A binder for this site on a bacterial peptidyl-prolyl cis-trans isomerase faces two kinds of chemistry at once. Aromatic side chains and prolines offer nonpolar surface to bury, while the charged residues and backbone groups among them need partners if they lose their water. The binder here is an antibody Fv. All structures and binding effects described are computed predictions, not measurements.

Target: MSIRITAVAGALLALTFSLGHAETTKTAEAKAEAKSEAKAAKAETKETKMNKTPGGTQTEDIVVGTGAEAVAGKNCTVHYTGTLTNGRKFDSSKDRNEPFTVANLGNAPVIKGWNEGIVGMKVGGKRKLTIPADQGYGKRGFPPVIPPDSVLIFEVELLDVK

Starting design: VH: EVKLVESGPELKKPGETVKISCKASGFKSNNFQMNWVKQAPGKGLKWMGWIFGATGATTYADDFKGRFAFSLETSASTAYLQINNLKNEDTATYFCARLDLGLVGLQYWGQGTTLTVSS VL: DIVMTQAPATLSVTPGDRVSLSCRASQSIDDELYWYQQKSHESPRLLLKYASQRSSGIPSRFSGSGSGSDFTLTINSVEPEDVGMYYCQNLDTARSTFGGGTKLEIK

Predicted structure:
Amino acid sequence: MSIRITAVAGALLALTFSLGHAETTKTAEAKAEAKSEAKAAKAETKETKMNKTPGGTQTEDIVVGTGAEAVAGKNCTVHYTGTLTNGRKFDSSKDRNEPFTVANLGNAPVIKGWNEGIVGMKVGGKRKLTIPADQGYGKRGFPPVIPPDSVLIFEVELLDVK
Amino acid sequence: EVKLVESGPELKKPGETVKISCKASGFKSNNFQMNWVKQAPGKGLKWMGWIFGATGATTYADDFKGRFAFSLETSASTAYLQINNLKNEDTATYFCARLDLGLVGLQYWGQGTTLTVSS
Amino acid sequence: DIVMTQAPATLSVTPGDRVSLSCRASQSIDDELYWYQQKSHESPRLLLKYASQRSSGIPSRFSGSGSGSDFTLTINSVEPEDVGMYYCQNLDTARSTFGGGTKLEIK
Repeated sequence: MSIRITAVAGALLALTFSLGHAETTKTAEAKAEAKSEAKAAKAETKETKMNKTPGGTQTEDIVVGTGAEAVAGKNCTVHYTGTLTNGRKFDSSKDRNEPFTVANLGNAPVIKGWNEGIVGMKVGGKRKLTIPADQGYGKRGFPPVIPPDSVLIFEVELLDVK
Repeated sequence: EVKLVESGPELKKPGETVKISCKASGFKSNNFQMNWVKQAPGKGLKWMGWIFGATGATTYADDFKGRFAFSLETSASTAYLQINNLKNEDTATYFCARLDLGLVGLQYWGQGTTLTVSS
Repeated sequence: DIVMTQAPATLSVTPGDRVSLSCRASQSIDDELYWYQQKSHESPRLLLKYASQRSSGIPSRFSGSGSGSDFTLTINSVEPEDVGMYYCQNLDTARSTFGGGTKLEIK
């Protein structure tokens, strides 16, 4: 379920919080005006902002893309930044100005959380992946940069799908 | 497009030193472990350890603590395995095998360097 | 350290046979088991990741099963090109251990 991020230039950013959860509450707020009911229909907001893959990776679209969709079997070119839960960056393709291609999404030779978490992105989009340890590097980590049992946080920008 | 190319065969005598190279091309990041794997003639694969591209950090398997040293060219495009005070038992093929951060499994292997230590 | 034990040491088979290669870890490694094929005079090639997932380009006749400490590589219908050594590996990015290997040969 995708969510829309709505930003208003100039008039109101009130929210730029569009619909995801920074951007998710729009509908509820419109209705809440009259009755202060929650963003109940926001199924649109909460559900579409946050999702969980079969292996437990959480996904949150920061920007929903408008281009081609990343589906299983496709080659997906991304920029990414990976951090630990304490905020420490351990890798970023942007620091090298060199995009990375996930070849054969779903069965690519990457960690499980990427194979599951990138599916459904559209080109131009940016998605946050919160990857539990067993969808990342598990109890072993990736010495010297990723400790054992680390939850990994990635921001992934989808640049191309072929 | 990516590949690992190791240096050519070596013929050495006991007590000498050898330095085997593994040149990487087509890779995008220095966040990798370059693994070294020994295979004595007719024997199985034995993991020797790794060196991390971005920092030069090393880990050695217990049987390879001592006479064996991993190092990197400054650019990290070439990794080296040095074996000091060579012994007949060092006769083997030595593979480099690369594991990049974000990837899983040893997918990239050099072609192997045959070292013969005799006489 | 974890010890990986493979059996049998050698399998002599006829093309078309279904064969199974055993790999046992000395302690639980969940699904962190990788299978490699090494043909004569070649570098190893990754066959299976996470015990059961075929690497890119690996024929569907190769399959894997197991979790914890007992793992099996199955070749559903052996072809002559499958001759070679098969190694299991516990890929621990801090340390790694290969099994002793199983030689597959054609009668």

Numbering runs sequentially along each chain, not by an antibody scheme. Each variant is made from, and compared with, the best design so far, called the reference.

## Heavy-chain L101->Y

Heavy-chain L101, in CDR-H3, nestles against target F90, D91, Y137, F142, V145 and I146. Should it become tyrosine, recognition is predicted to deteriorate sharply. No reliable pose emerges, so the new contacts are unknown; plausibly the larger, hydroxyl-bearing ring does not fit. Leucine stays.

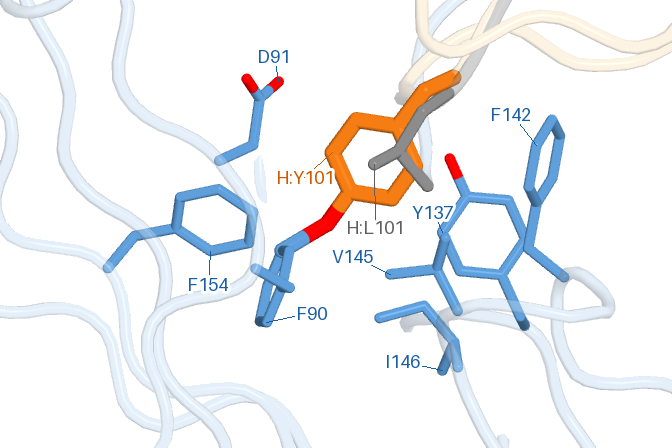
Heavy-chain L101->Y among target F90, Y137 and F142, with the old side chain gray, the new one orange and target residues blue. In every panel, a dashed line is a polar contact in that particular model; only those that persist from model to model count as bonds in the text.

## Light-chain Y50->K

Light-chain Y50, in CDR-L2, lies against target K112. The predicted outcome for lysine, compared with the reference, is a large loss. It finds no stable contact, and heavy-chain L101 and V104 lose their packing against target I146 and I111, respectively. An aromatic face probably suits target K112 better than another positive charge. The mutation is dropped.

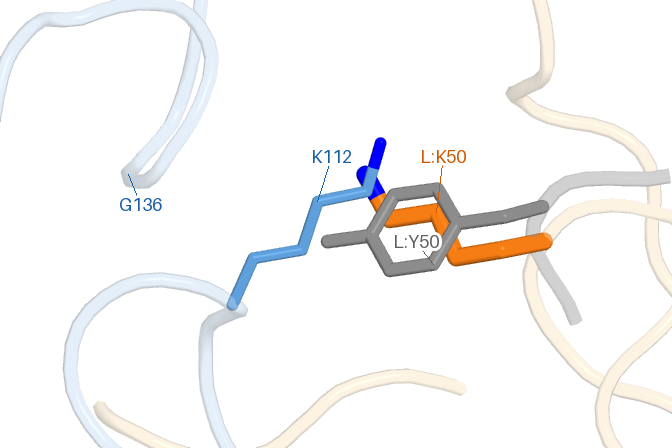
Light-chain Y50->K near target K112 and G136.

## Light-chain Y50->R

Arginine now replaces the same tyrosine beside target K112. In the prediction, this seems to hurt binding. Arginine touches K112 but brings like charges together, a likely penalty. Other contacts rearrange, and light-chain E32 loses its salt bridge to target R140. The reference stands.

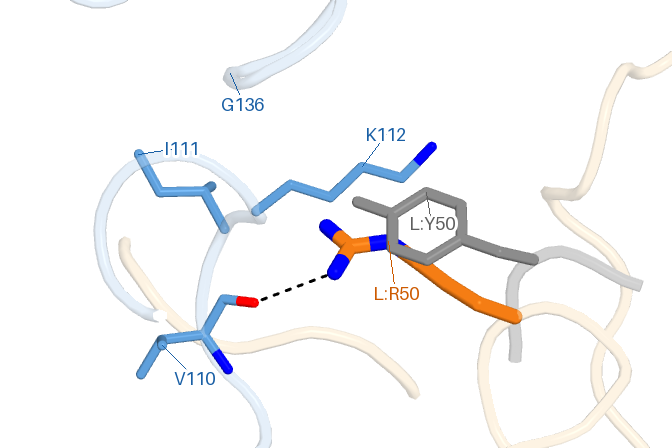
Light-chain Y50->R near target V110, I111 and K112.

## Light-chain Y50->H

Histidine offers a smaller ring where tyrosine meets target K112. Per the model, it probably lowers affinity. The K112 contact survives, though light-chain T93 no longer rests on target R140. Histidine is usually neutral, so repulsion alone is unlikely to explain this position's losses; tyrosine's broad ring seems to matter, and it is kept.

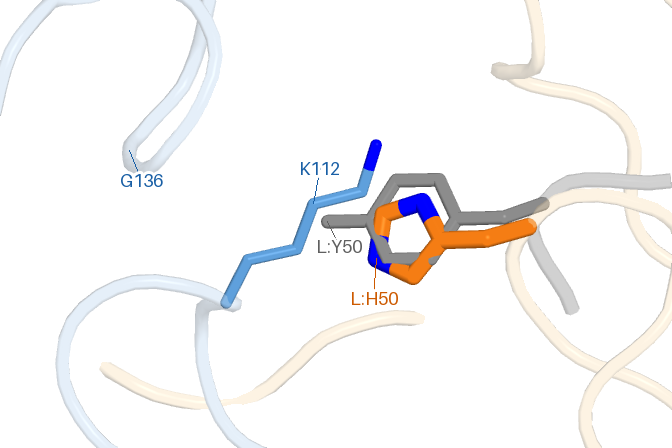
Light-chain Y50->H near target K112 and G136.

## Light-chain D31->F

Light-chain D31, in CDR-L1, forms a salt bridge with target K112. Should phenylalanine replace it, recognition is expected to deteriorate. The ring finds no lasting partner, and light-chain T93 again loses target R140. Giving up the charge pair is the likely cost, so aspartate remains.

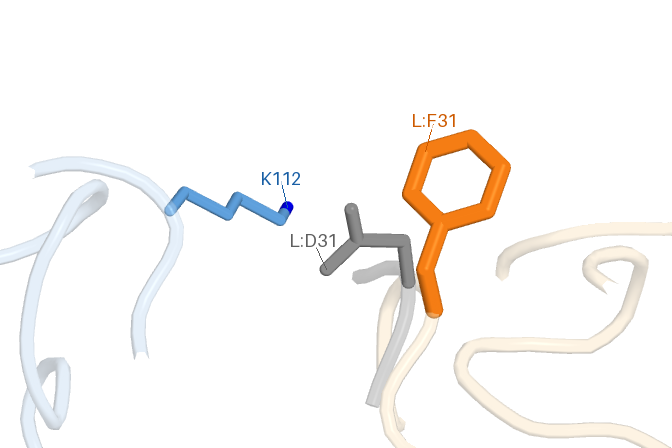
Light-chain D31->F near target K112.

## Light-chain T93->N

Light-chain T93, in CDR-L3, rests on target R140. The computed outcome for asparagine is a wash. It only grazes target K139, R140 and P148, while heavy-chain L103 gains contact with target F100 and light-chain A94 with target P143. Either these compensate or the threonine contact matters little. The reference is unchanged.

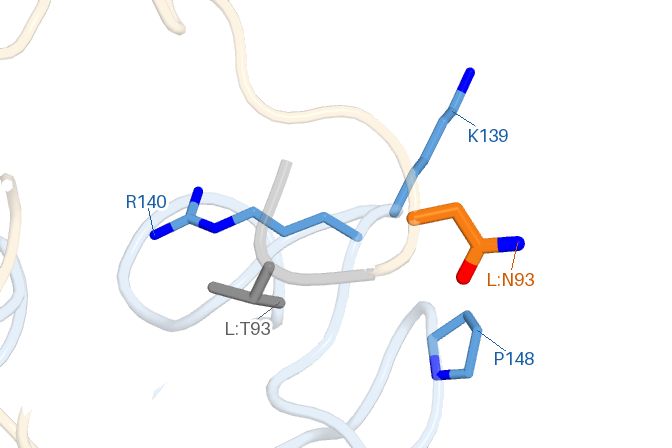
Light-chain T93->N near target K139, R140 and P148, with the old binder superimposed on the new pose.

## Light-chain R54->S

Light-chain R54, in CDR-L2, hydrogen-bonds through its backbone to target N107. As modelled, serine seems binding-neutral. The same bond forms, which suggests that the arginine side chain contributes little. The mutation is not carried forward.

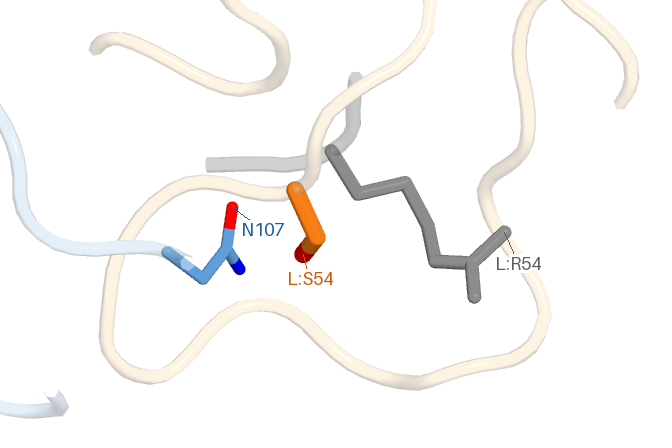
Light-chain R54->S beside target N107.

## Heavy-chain T55->I

Heavy-chain T55, in CDR-H2, just brushes target P144. Per the model, isoleucine probably lowers affinity greatly. It packs against P144, which looks favorable, so the contacts do not explain the loss. Threonine stays.

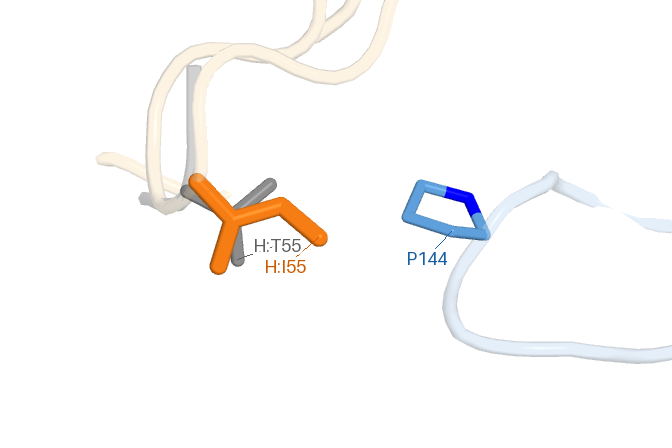
Heavy-chain T55->I beside target P144.

## Heavy-chain F52->L

Heavy-chain F52, in CDR-H2, covers target loop residues F142, P144 and V145. Should it become leucine, predicted recognition deteriorates severely. The variant cannot be placed with confidence. A reasonable inference is that this loop needs a broad, flat ring against it. The reference holds.

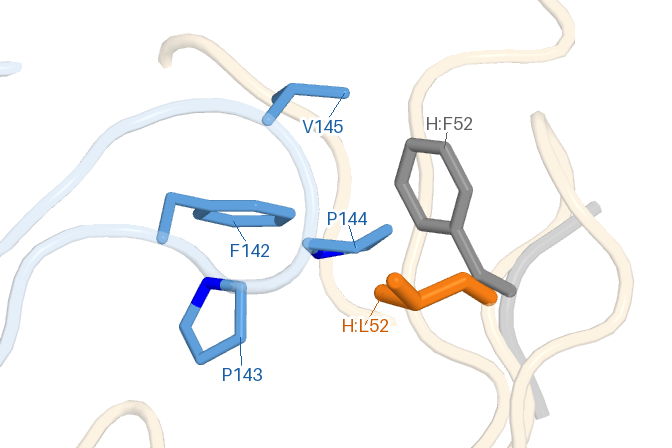
Heavy-chain F52->L near target F142, P143, P144 and V145, with the variant superimposed on the earlier pose.

## Heavy-chain D100->L

Heavy-chain D100, in CDR-H3, makes only glancing contact with target Y137 and F142. The predicted result for leucine is about even with the reference. It engages them no more closely, probably leaving its nonpolar surface unused. Elsewhere, light-chain D92 gains contact with target R140, while heavy-chain K28 loses its hydrogen bond to target R96 and salt bridge to target E98. Aspartate is retained.

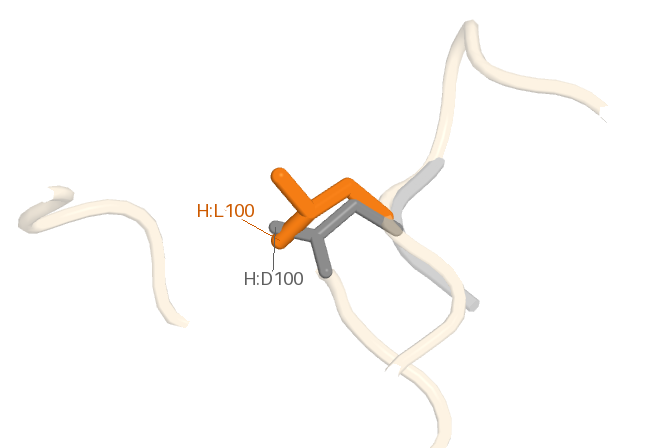
Heavy-chain D100->L, with no target residue near enough to draw.

## Heavy-chain W50->V

Heavy-chain W50, in CDR-H2, presses against target P143. Valine seems to hurt modelled binding badly. No dependable pose results. Aromatic rings pair well with proline, and valine is probably too small to supply that surface. Tryptophan stays.

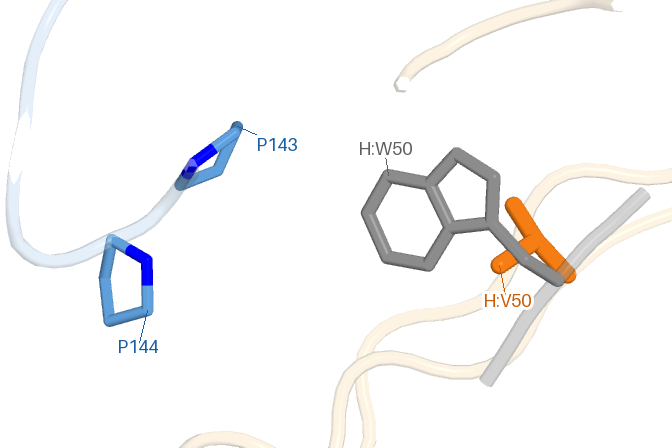
Heavy-chain W50->V near target P143 and P144.

## Heavy-chain Q107->L

Heavy-chain Q107, in CDR-H3, touches target P109 and hydrogen-bonds to its backbone. Per the model, leucine probably boosts affinity. It gives up the bond but keeps the packing. A hydrogen bond must repay the cost of removing water from both partners, so a nonpolar cover for the proline may be the better bargain. This variant becomes the reference.

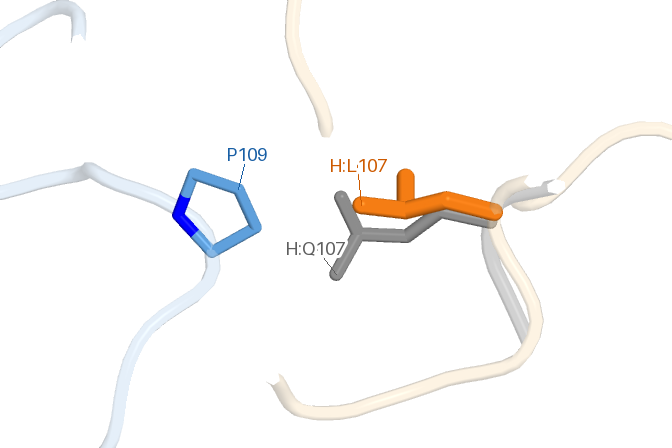
Heavy-chain Q107->L beside target P109.

## Heavy-chain T55->I alongside L107

Isoleucine again replaces the threonine that skims target P144, now with heavy-chain L107 present. Should this mutation be made, recognition is predicted to fall steeply. Isoleucine contacts P144, the pose shifts, and heavy-chain N31 gains a hydrogen bond to the backbone of target F90. Losses in both backgrounds suggest that threonine's size or polarity matters, though the contacts do not show how. The mutation is discarded.

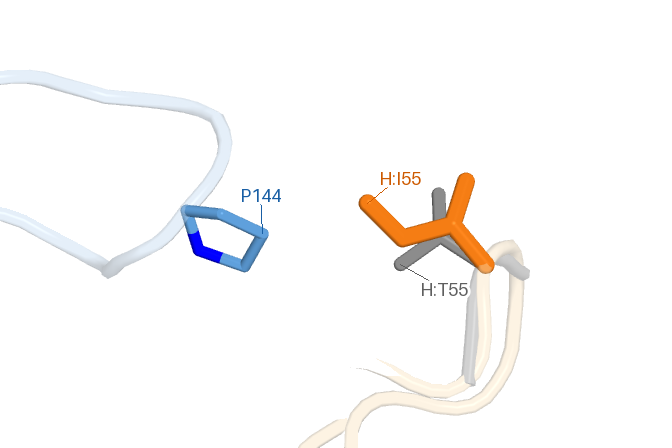
Heavy-chain T55->I near target P144.

## Heavy-chain F52->M

Methionine replaces the ring lying on target F142, P144 and V145. Against the reference, the computed outcome is a large loss. Methionine reaches the same residues, so merely touching them is not enough. Together with the leucine result, this points to a need for aromatic shape. Phenylalanine remains.

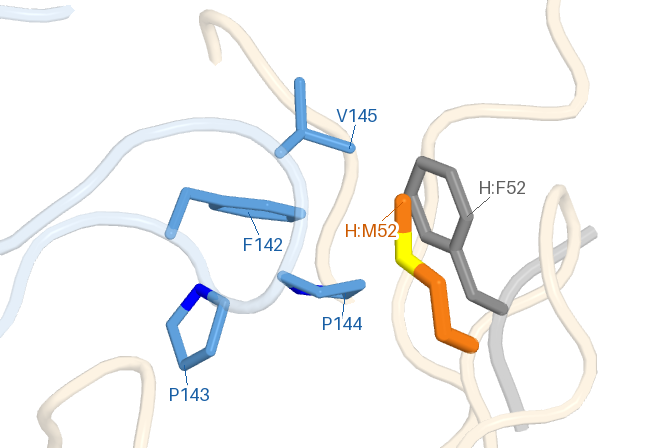
Heavy-chain F52->M near target F142, P144 and V145.

## Heavy-chain L103->W

Heavy-chain L103, in CDR-H3, contacts target P109 and V110, and its backbone hydrogen-bonds to target Y137. Tryptophan seems neutral for predicted binding. It keeps the bond and P109 while exchanging V110 for target F100, apparently an even trade. Leucine is kept.

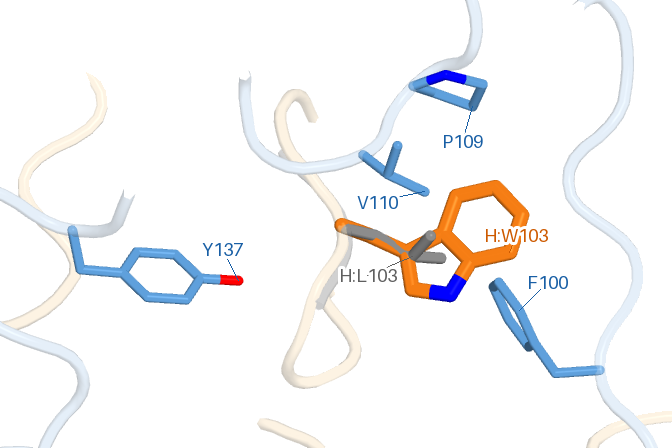
Heavy-chain L103->W among target F100, P109, V110 and Y137.

## Heavy-chain G102->L

Heavy-chain G102, in CDR-H3, makes backbone hydrogen bonds to target Y137 and the backbone of target I111. Per the model, leucine probably boosts affinity greatly. Both bonds persist, and the new side chain meets target Y80, F100, W114 and F154. It likely fills an aromatic pocket that glycine leaves empty. That appears to outweigh nearby losses: heavy-chain L101 and V104 no longer pack against target I146 and V110, respectively, and heavy-chain L103 loses its bond to target Y137. This variant becomes the reference.

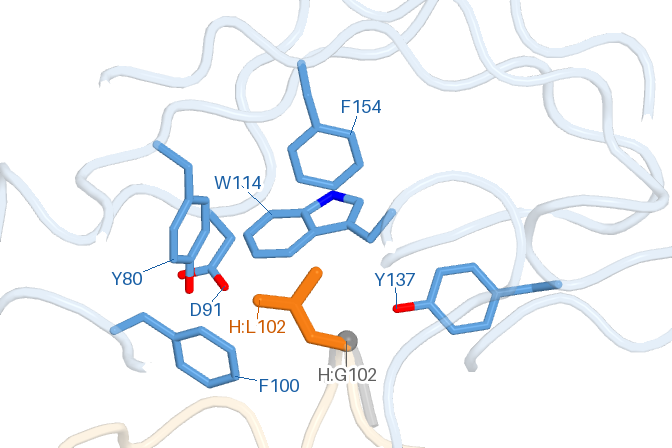
Heavy-chain G102->L among target Y80, F100, W114 and F154.

## What the predictions favor

The best design carries heavy-chain Q107->L and G102->L. It is predicted to bind far better than the start, with a confidently modelled interface.

Final design: VH: EVKLVESGPELKKPGETVKISCKASGFKSNNFQMNWVKQAPGKGLKWMGWIFGATGATTYADDFKGRFAFSLETSASTAYLQINNLKNEDTATYFCARLDLLLVGLLYWGQGTTLTVSS VL: DIVMTQAPATLSVTPGDRVSLSCRASQSIDDELYWYQQKSHESPRLLLKYASQRSSGIPSRFSGSGSGSDFTLTINSVEPEDVGMYYCQNLDTARSTFGGGTKLEIK

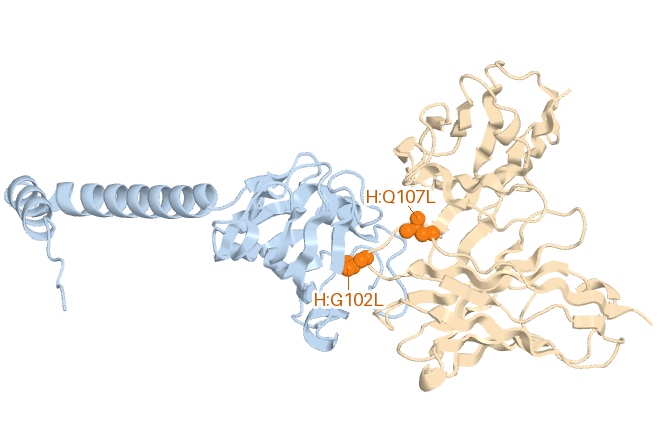
The final complex, with the target pale blue, the binder pale orange and side chains that differ from the start as orange spheres.

The predictions favor a nonpolar CDR-H3: leucine at heavy-chain 102 in the aromatic pocket, at 101 beside it, and at 107 against target P109, with backbone hydrogen bonds to target P109, I111 and Y137 preserved. They favor aromatic heavy-chain W50 and F52 against the target loop from F142 to V145. Around target K112, they prefer acidic light-chain D31 and the ring of light-chain Y50.

Heavy-chain 100 and 103 and light-chain 54 and 93 tolerate the mutations tried, without predicted gain. The changes to avoid are tyrosine at heavy-chain 101, isoleucine at heavy-chain 55, nonaromatic replacements at heavy-chain 50 or 52, a basic residue or histidine at light-chain 50, and losing the salt bridge to target K112.